# Side-chain swaps in a minibinder against an HNH endonuclease

The target was an HNH endonuclease.

Target sequence: MDNPIVPYVTPWTGESTTAAPVTVTAAGVAYTDPVQDALARDLDGTLWALCEGTATGKPQYAAELHPERQRTAMEGLLCACCRRPAGRNEHGMLWVLPILDDSVDTRWEGVRSAIPPMCEPCSTSAPLLCPRLRDGHVQLRVREAELIGVLGTLYPRPGSQKAPDPDAIVLYDSPDMPFVIARQAVRELRRTTVVAFAAAAP

Starting minibinder: MSEEEIAEMLAKLDAVAELFKTAKPKHRPKIRKQAEFYFFKKSQEMDEDDLKELKELKKSFEKRLDEEEKK

Predicted starting complex, target first:
Amino acid sequence: MDNPIVPYVTPWTGESTTAAPVTVTAAGVAYTDPVQDALARDLDGTLWALCEGTATGKPQYAAELHPERQRTAMEGLLCACCRRPAGRNEHGMLWVLPILDDSVDTRWEGVRSAIPPMCEPCSTSAPLLCPRLRDGHVQLRVREAELIGVLGTLYPRPGSQKAPDPDAIVLYDSPDMPFVIARQAVRELRRTTVVAFAAAAP
Amino acid sequence: MSEEEIAEMLAKLDAVAELFKTAKPKHRPKIRKQAEFYFFKKSQEMDEDDLKELKELKKSFEKRLDEEEKK
């Protein structure tokens, strides 16, 4: 099949993030070019990785989700696949997460997810077509899914000998927020109920 | 929305409009995108009355940017 369903949040080879010099001061990280820095700031002051290009070429199913589309889906509680509103019923909103180990007794409570929720129709088809989910997934009903922060590159304060952490989760109320370049919005999934489970085929 | 919440939003939007005014034309789509994220995020936690107010604010703001592009 040369035209599978491609999730809304999946990046394409025609897309990339801006590679640009950064400057770290006591006030935080900024792009060295003040125009680029201003363009990368949201209205709350969070610095975001800038995306370039268009959704052309081939889908990159294994790559980190597209920062702008992931952010739209996560902040708006939209289906990661079709961007319609995510599935909600009396037991909560639907998340479909890949299983990274074989444990079936994992609580799936307090999970900090960069994967946006999913609508009912896509939850049926996505595991059949998406390589990430084919090898095992869980379906959760989530009653509380607070936006808690971002996933991104956390830069050390000036004078530190530490290297930047490329995959830090930084809470919105953390003093580290001025030192992150965000790529993904993060929700913490609470009061969860596991409603379906599919292990990888042996 | 409270008077403080409205004033904070207006201050943020005024800063974006000033950035838009001084930006090169090629950068303006990204500035609009950041404002879109802001309005979208704000809309997700508002009741029906606040959403009507937010929608009017968004319309007015977009009109400001459109008028700036015509200059």
């Amino acid at each position: 099949m040369d035209n599978p369903i491609v999730p809304y949040v999946t990046p394409w080879t025609g897309e990339s993030t801006t590679a640009a010099p950064v400057t770290v001061t006591a006030a935080g990280v900024a792009y060295t070019d003040p125009v680029q820095d201003a363009l990368a700031r949201d209205l709350d002051g969070t610095l975001w990785a800038l995306c370039e290009g268009t959704a052309t070429g081939k889908p990159q199913y294994a790559a980190e989700l597209h920062p702008e589309r992931q952010r739209t889906a996560m902040e708006g509680l939209l289906c990661a696949c079709c961007r319609r509103p995510a599935g909600r019923n009396e037991h909560g909103m639907l998340w479909v997460l890949p299983i990274l180990d074989d444990s079936v007794d994992t609580r799936w409570e307090g999970v900090r997810s960069a994967i946006p929720p999913m609508c009912e129709p896509c939850s049926t088809s996505a595991p059949l077509l998406c390589p990430r989910l084919r090898d095992g997934h869980v379906q959760l009903r989530v009653r509380e899914a607070e936006l808690i922060g971002v996933l991104g590159t956390l830069y050390p304060r000036p004078g530190s000998q530490k290297a930047p952490d490329p995959d830090a989760i930084v809470l919105y109320d953390s003093p580290d927020m001025p030192f992150v370049i965000a790529r993904q919005a993060v929700r913490e999934l609470r009061r969860t109920t596991v409603v379906a489970f599919a292990a990888a085929a042996p | 929305m409270s008077e403080e919440e409205i004033a904070e939003m207006l201050a943020k939007l005024d800063a974006v409009a000033e950035l838009f005014k001084t930006a090169k034309p090629k950068h303006r789509p990204k500035i609009r995108k950041q404002a879109e994220f802001y309005f979208f995020k704000k809309s997700q936690e508002m009741d029906e009355d606040d959403l009507k107010e937010l929608k009017e604010l968004k319309k007015s703001f977009e009109k400001r940017l459109d008028e700036e592009e015509k200059k």

All structures and binding outcomes here were computed, and none was measured in the laboratory.

## Trial 1: Y38F

The swap Y38F, in the binder's second helix, decreased predicted affinity. Y38 had rested against target L43. Phenylalanine lacks only the hydroxyl, yet the variant could not be placed reliably on the target, so contacts could not explain the loss.

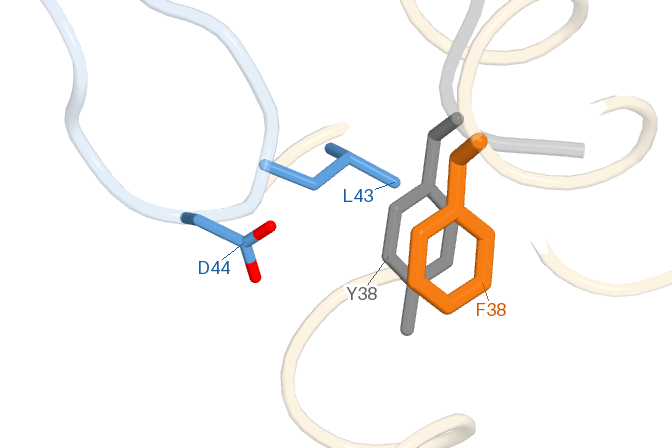
Y38F beside target L43 and D44, with the old side chain gray, the new one orange and target residues blue. The close-ups each come from a single predicted structure, whose polar contacts are dashed; the discussion ignores those that don't recur across predictions.

## Trial 2: Y38L

Y38L was predicted to be harmful. Leucine is a plausible nonpolar partner for target L43, but the modelled binding position was again uncertain. Hydrophobicity alone seemed insufficient to replace tyrosine, and the starting design remained the incumbent.

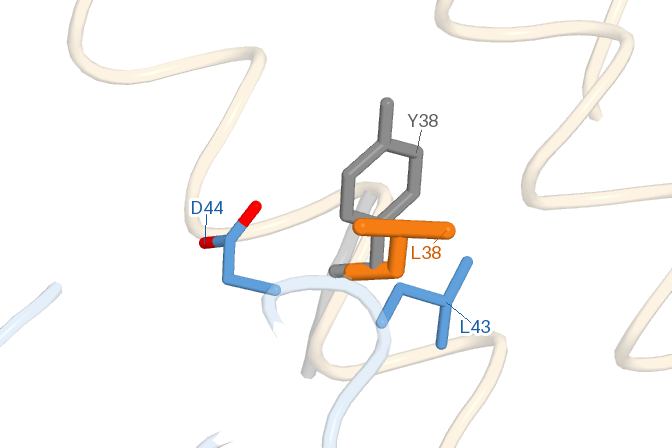
Y38L, laid onto the earlier design's pose, near target L43 and D44.

## Trial 3: K30Q

K30Q, in the second helix, brought a large predicted gain and became the incumbent. K30 had formed a salt bridge with target E68 and a hydrogen bond to the backbone of target C51. Q30 instead lay against target L39 and hydrogen-bonded to its backbone.

Meanwhile, binder K33 took over the salt bridge with E68, and binder K41 gained contact with target L147. The neutral amide probably helped by adding a backbone anchor while E68 still had a charged partner.

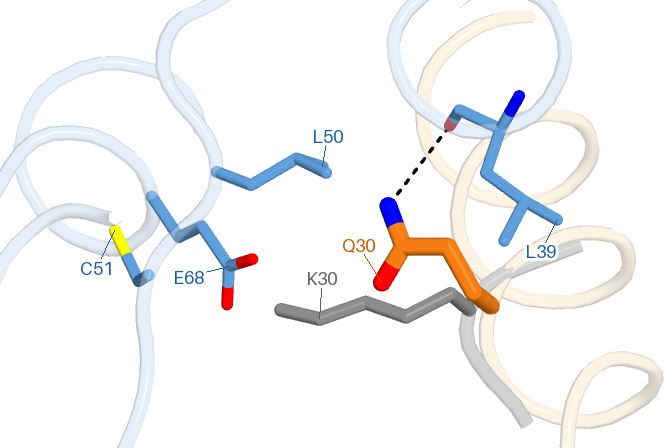
K30Q with target L39, L50, C51 and E68.

## Trial 4: K41I

With K41I, in the second helix, predicted binding was far weaker than the incumbent's. K41 had paired with target D44 and touched target E75 and L147, whereas the variant had no dependable placement. Short, uncharged isoleucine was probably a poor match for these acidic surroundings.

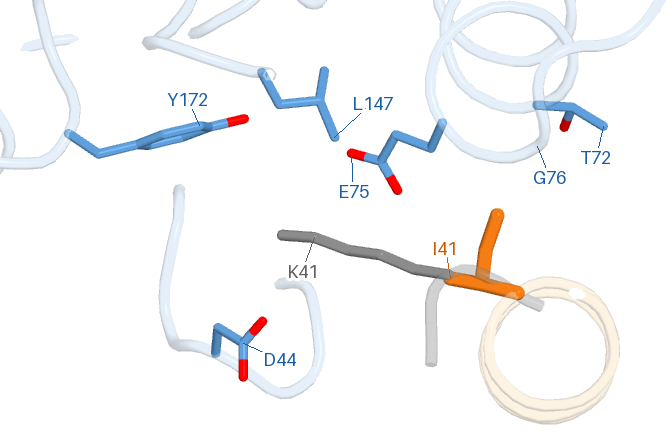
K41I with target D44, T72, E75, G76, L147 and Y172.

## Trial 5: Q30F

Q30F caused a large predicted loss. The ring only grazed target L39 and could not replace glutamine's hydrogen bond to that residue's backbone. Binder Q34 gained contact with target D42, apparently too little to compensate.

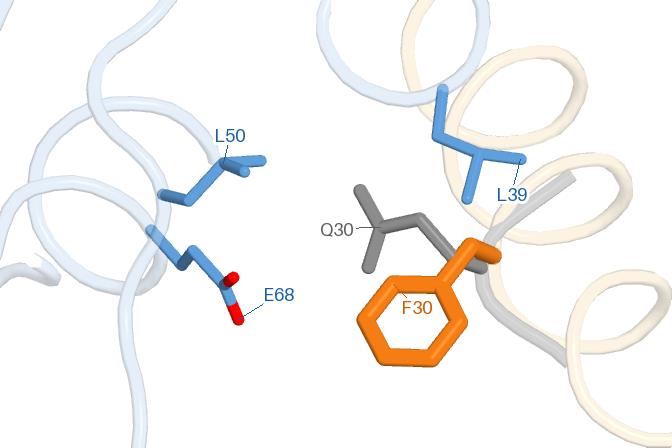
Q30F with target L39, L50 and E68.

## Trial 6: F37I

Predicted affinity decreased with F37I, in the second helix. F37 had spanned target E68, R71 and T72, while isoleucine reached only R71. Binder Q44 gained target L77, but binder Q30, Q34 and F40 lost packing against target L39, R41 and T72, respectively. The shorter, branched side chain seemed to disturb the fit along the helix.

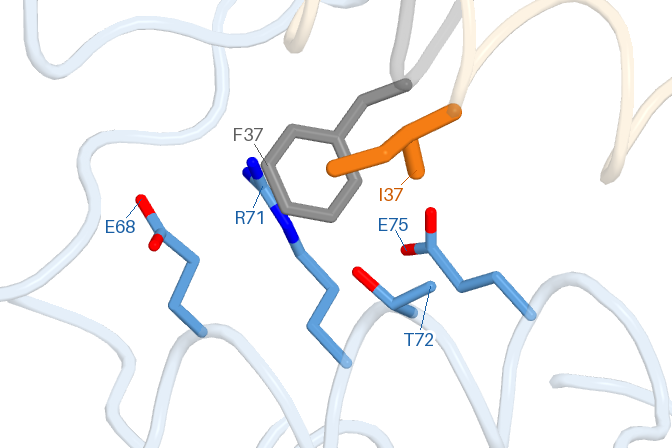
F37I with target E68, R71, T72 and E75.

## Trial 7: Y38W

The Y38W variant was expected to be a weaker binder than the incumbent. Tryptophan leaned on target L43 just as tyrosine had, so the contacts offered no clear reason why the larger ring fared worse.

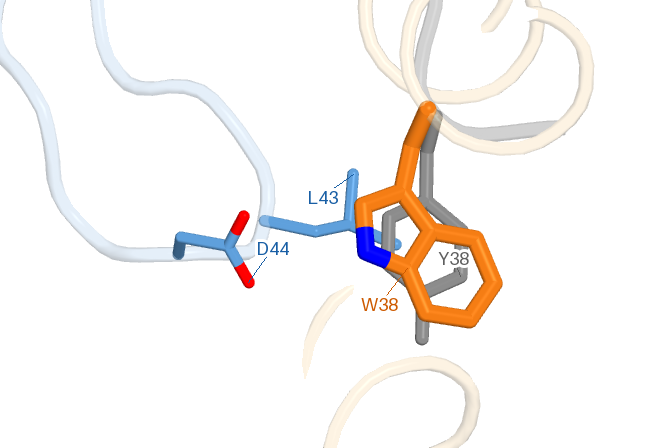
Y38W with target L43 and D44.

## Trial 8: Q30R

Q30R sharply decreased predicted affinity. Arginine stayed against target L39 and formed a salt bridge with target E68, but gave up the backbone hydrogen bond. Binder K33 also lost packing against E68, and binder Q34 against target R41. Lysine, phenylalanine and arginine all lacked the bond to L39, suggesting that it mattered more here than charge or bulk.

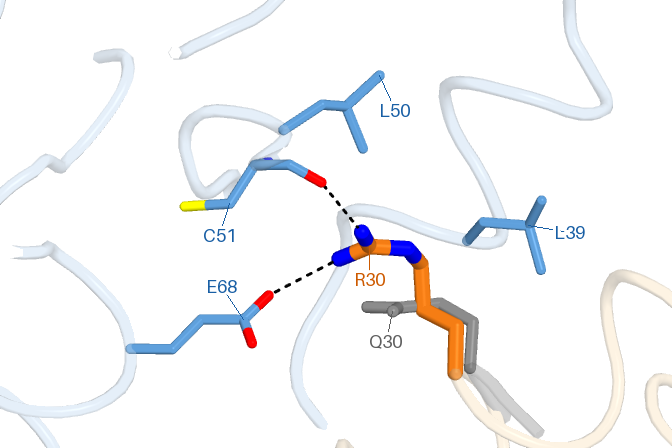
Q30R with target L39, L50, C51 and E68.

## Trial 9: Y38D

Y38D was predicted to be very harmful. Aspartate kept contact with target L43 and even hydrogen-bonded to its backbone, but it put a negative charge against target D42. Binder V16 also lost contact with L43. Repulsion and lost packing probably outweighed the new bond.

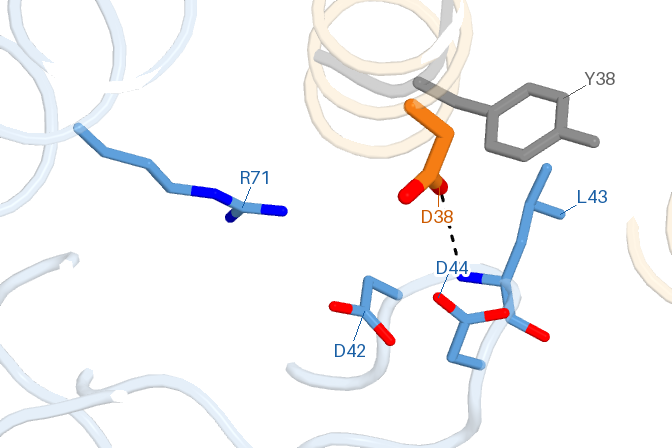
Y38D with target D42, L43, D44 and R71.

## Trial 10: V16A

V16A, in the first helix, increased predicted affinity and joined K30Q in the incumbent. Alanine still touched target L43, as valine had, while binder Q34 gained a hydrogen bond to the backbone of target A40. Trimming the side chain may have let this target loop settle better against the second helix.

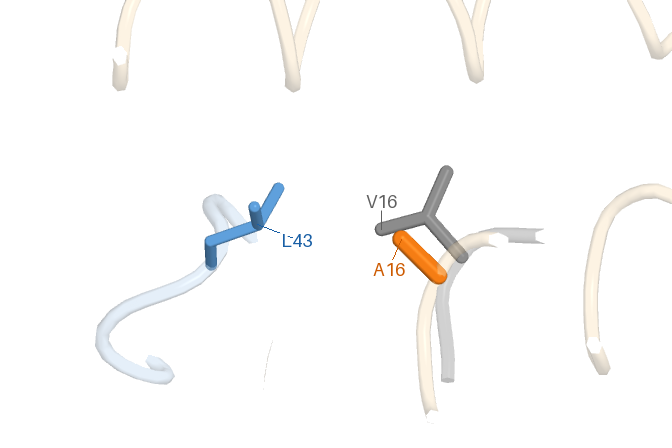
V16A with target L43.

## Trial 11: Q34L

Q34L, in the second helix, weakened predicted binding relative to the new incumbent. On the target, Q34 had hydrogen-bonded to R71 and the backbones of L39 and A40, while lying against R41 and D42. Leucine merely touched L39 and R41. Its side chain is similar in size but cannot form hydrogen bonds, which likely explained the loss.

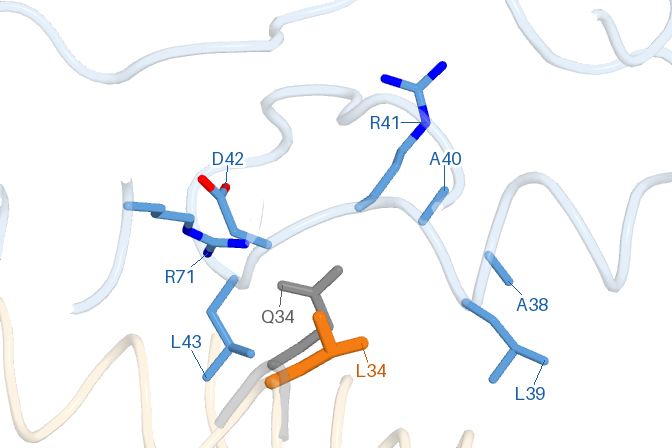
Q34L with target A38 through L43, and R71.

## Trial 12: K33G

K33G, in the second helix, was a predicted loss. Lysine's packing and salt bridge with target E68 vanished, and glycine made no lasting contact in their place. Binder Q34 also lost its bond to target A40. Glycine's tendency to loosen helices may have added to the cost.

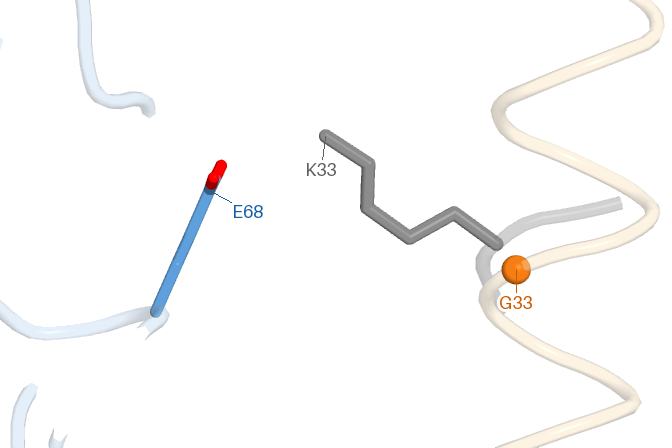
K33G with target E68.

## Trial 13: F40M

F40M, in the second helix, was predicted to be helpful and was carried forward with K30Q and V16A. F40 had touched target T72, G76 and L78. Methionine kept the first two and traded L78 for E75. Its flexible chain may have followed the target helix better than a rigid ring could.

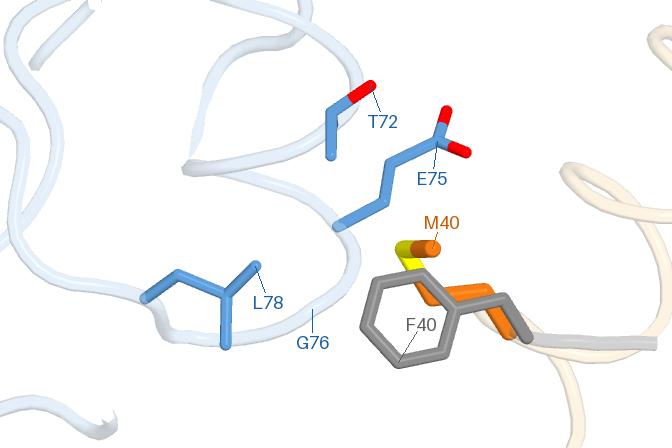
F40M with target T72, E75, G76 and L78.

## Trial 14: F37R

F37R left predicted affinity about the same, so the incumbent stayed. In that design, F37 lay against target R71 and T72. Arginine formed a salt bridge with target E68 and hydrogen bonds to its backbone and to T72, but brought a positive charge against R71.

Binder Q34 exchanged packing against target R41 and D42 for a bond to the R41 backbone, and binder M40 lost target T72. The gains and costs apparently cancelled.

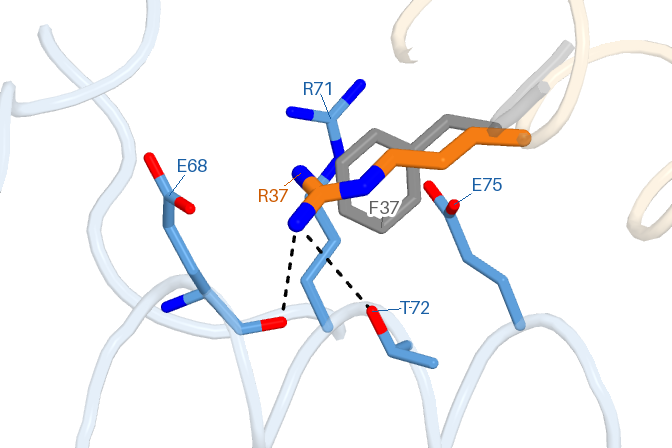
F37R with target E68, R71, T72 and E75.

## Trial 15: Y38G

Predicted binding was weaker with Y38G. The incumbent's tyrosine covered target L43 and D44, whereas glycine hardly reached L43, and binder A16 lost that contact too. Removing the ring probably left this nonpolar patch poorly covered.

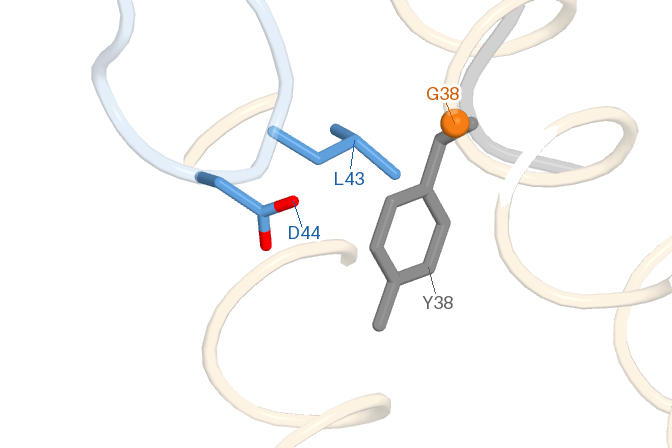
Y38G with target L43 and D44.

## Trial 16: H27N

H27N, in the second helix, was predicted to be harmless but offered no clear gain and was not kept. Asparagine sat against target L39 as histidine had, suggesting that this contact did not require a ring.

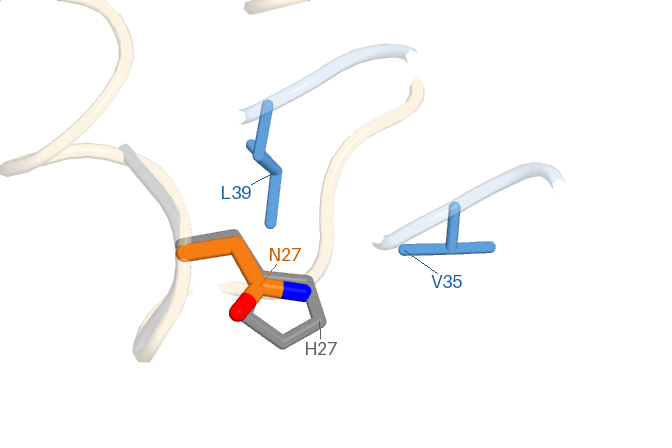
H27N with target V35 and L39.

## The final design

The best design combined V16A, K30Q and F40M. It was expected to be a far stronger binder than the starting design, and its interface was modelled with confidence.

Final sequence: MSEEEIAEMLAKLDAAAELFKTAKPKHRPQIRKQAEFYFMKKSQEMDEDDLKELKELKKSFEKRLDEEEKK

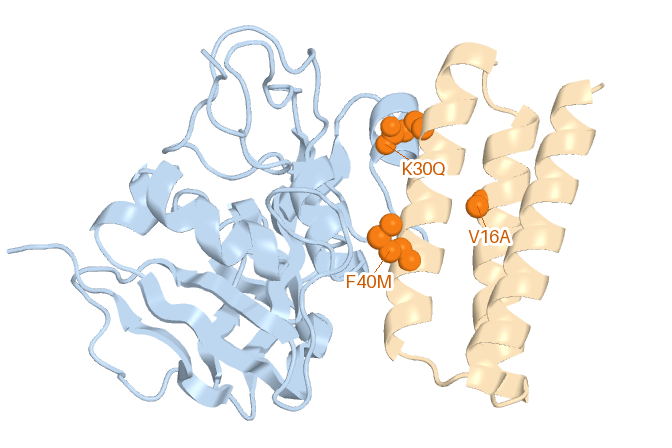
The final complex, with the target pale blue, the binder pale orange and the side chains changed by V16A, K30Q and F40M as orange spheres.

## What this target wants from a binder

The predictions favored glutamines at binder positions 30 and 34, beside target L39 and the residues following it. Their amides appeared to suit the available backbone groups, although in the final model Q30 showed only packing, while Q34 retained its hydrogen bonds. Lysines at binder positions 33 and 41 were favored opposite target E68 and D44. Binder K12 also paired with D44 but was never varied.

Around target L43, the predictions preferred a small alanine at binder position 16 and tyrosine at 38, where every replacement tried fared worse. Along the target helix bearing R71 and T72, they favored flexible methionine at binder position 40 and a side chain with reach, phenylalanine or arginine, at 37. Binder position 27 accepted histidine or asparagine.

The binder changes to avoid, by these predictions, were a positive charge or aromatic ring at 30, nonpolar replacements at 34 and 41, a short branched residue at 37, glycine at 33 or 38, and especially an acid at 38, next to target D42.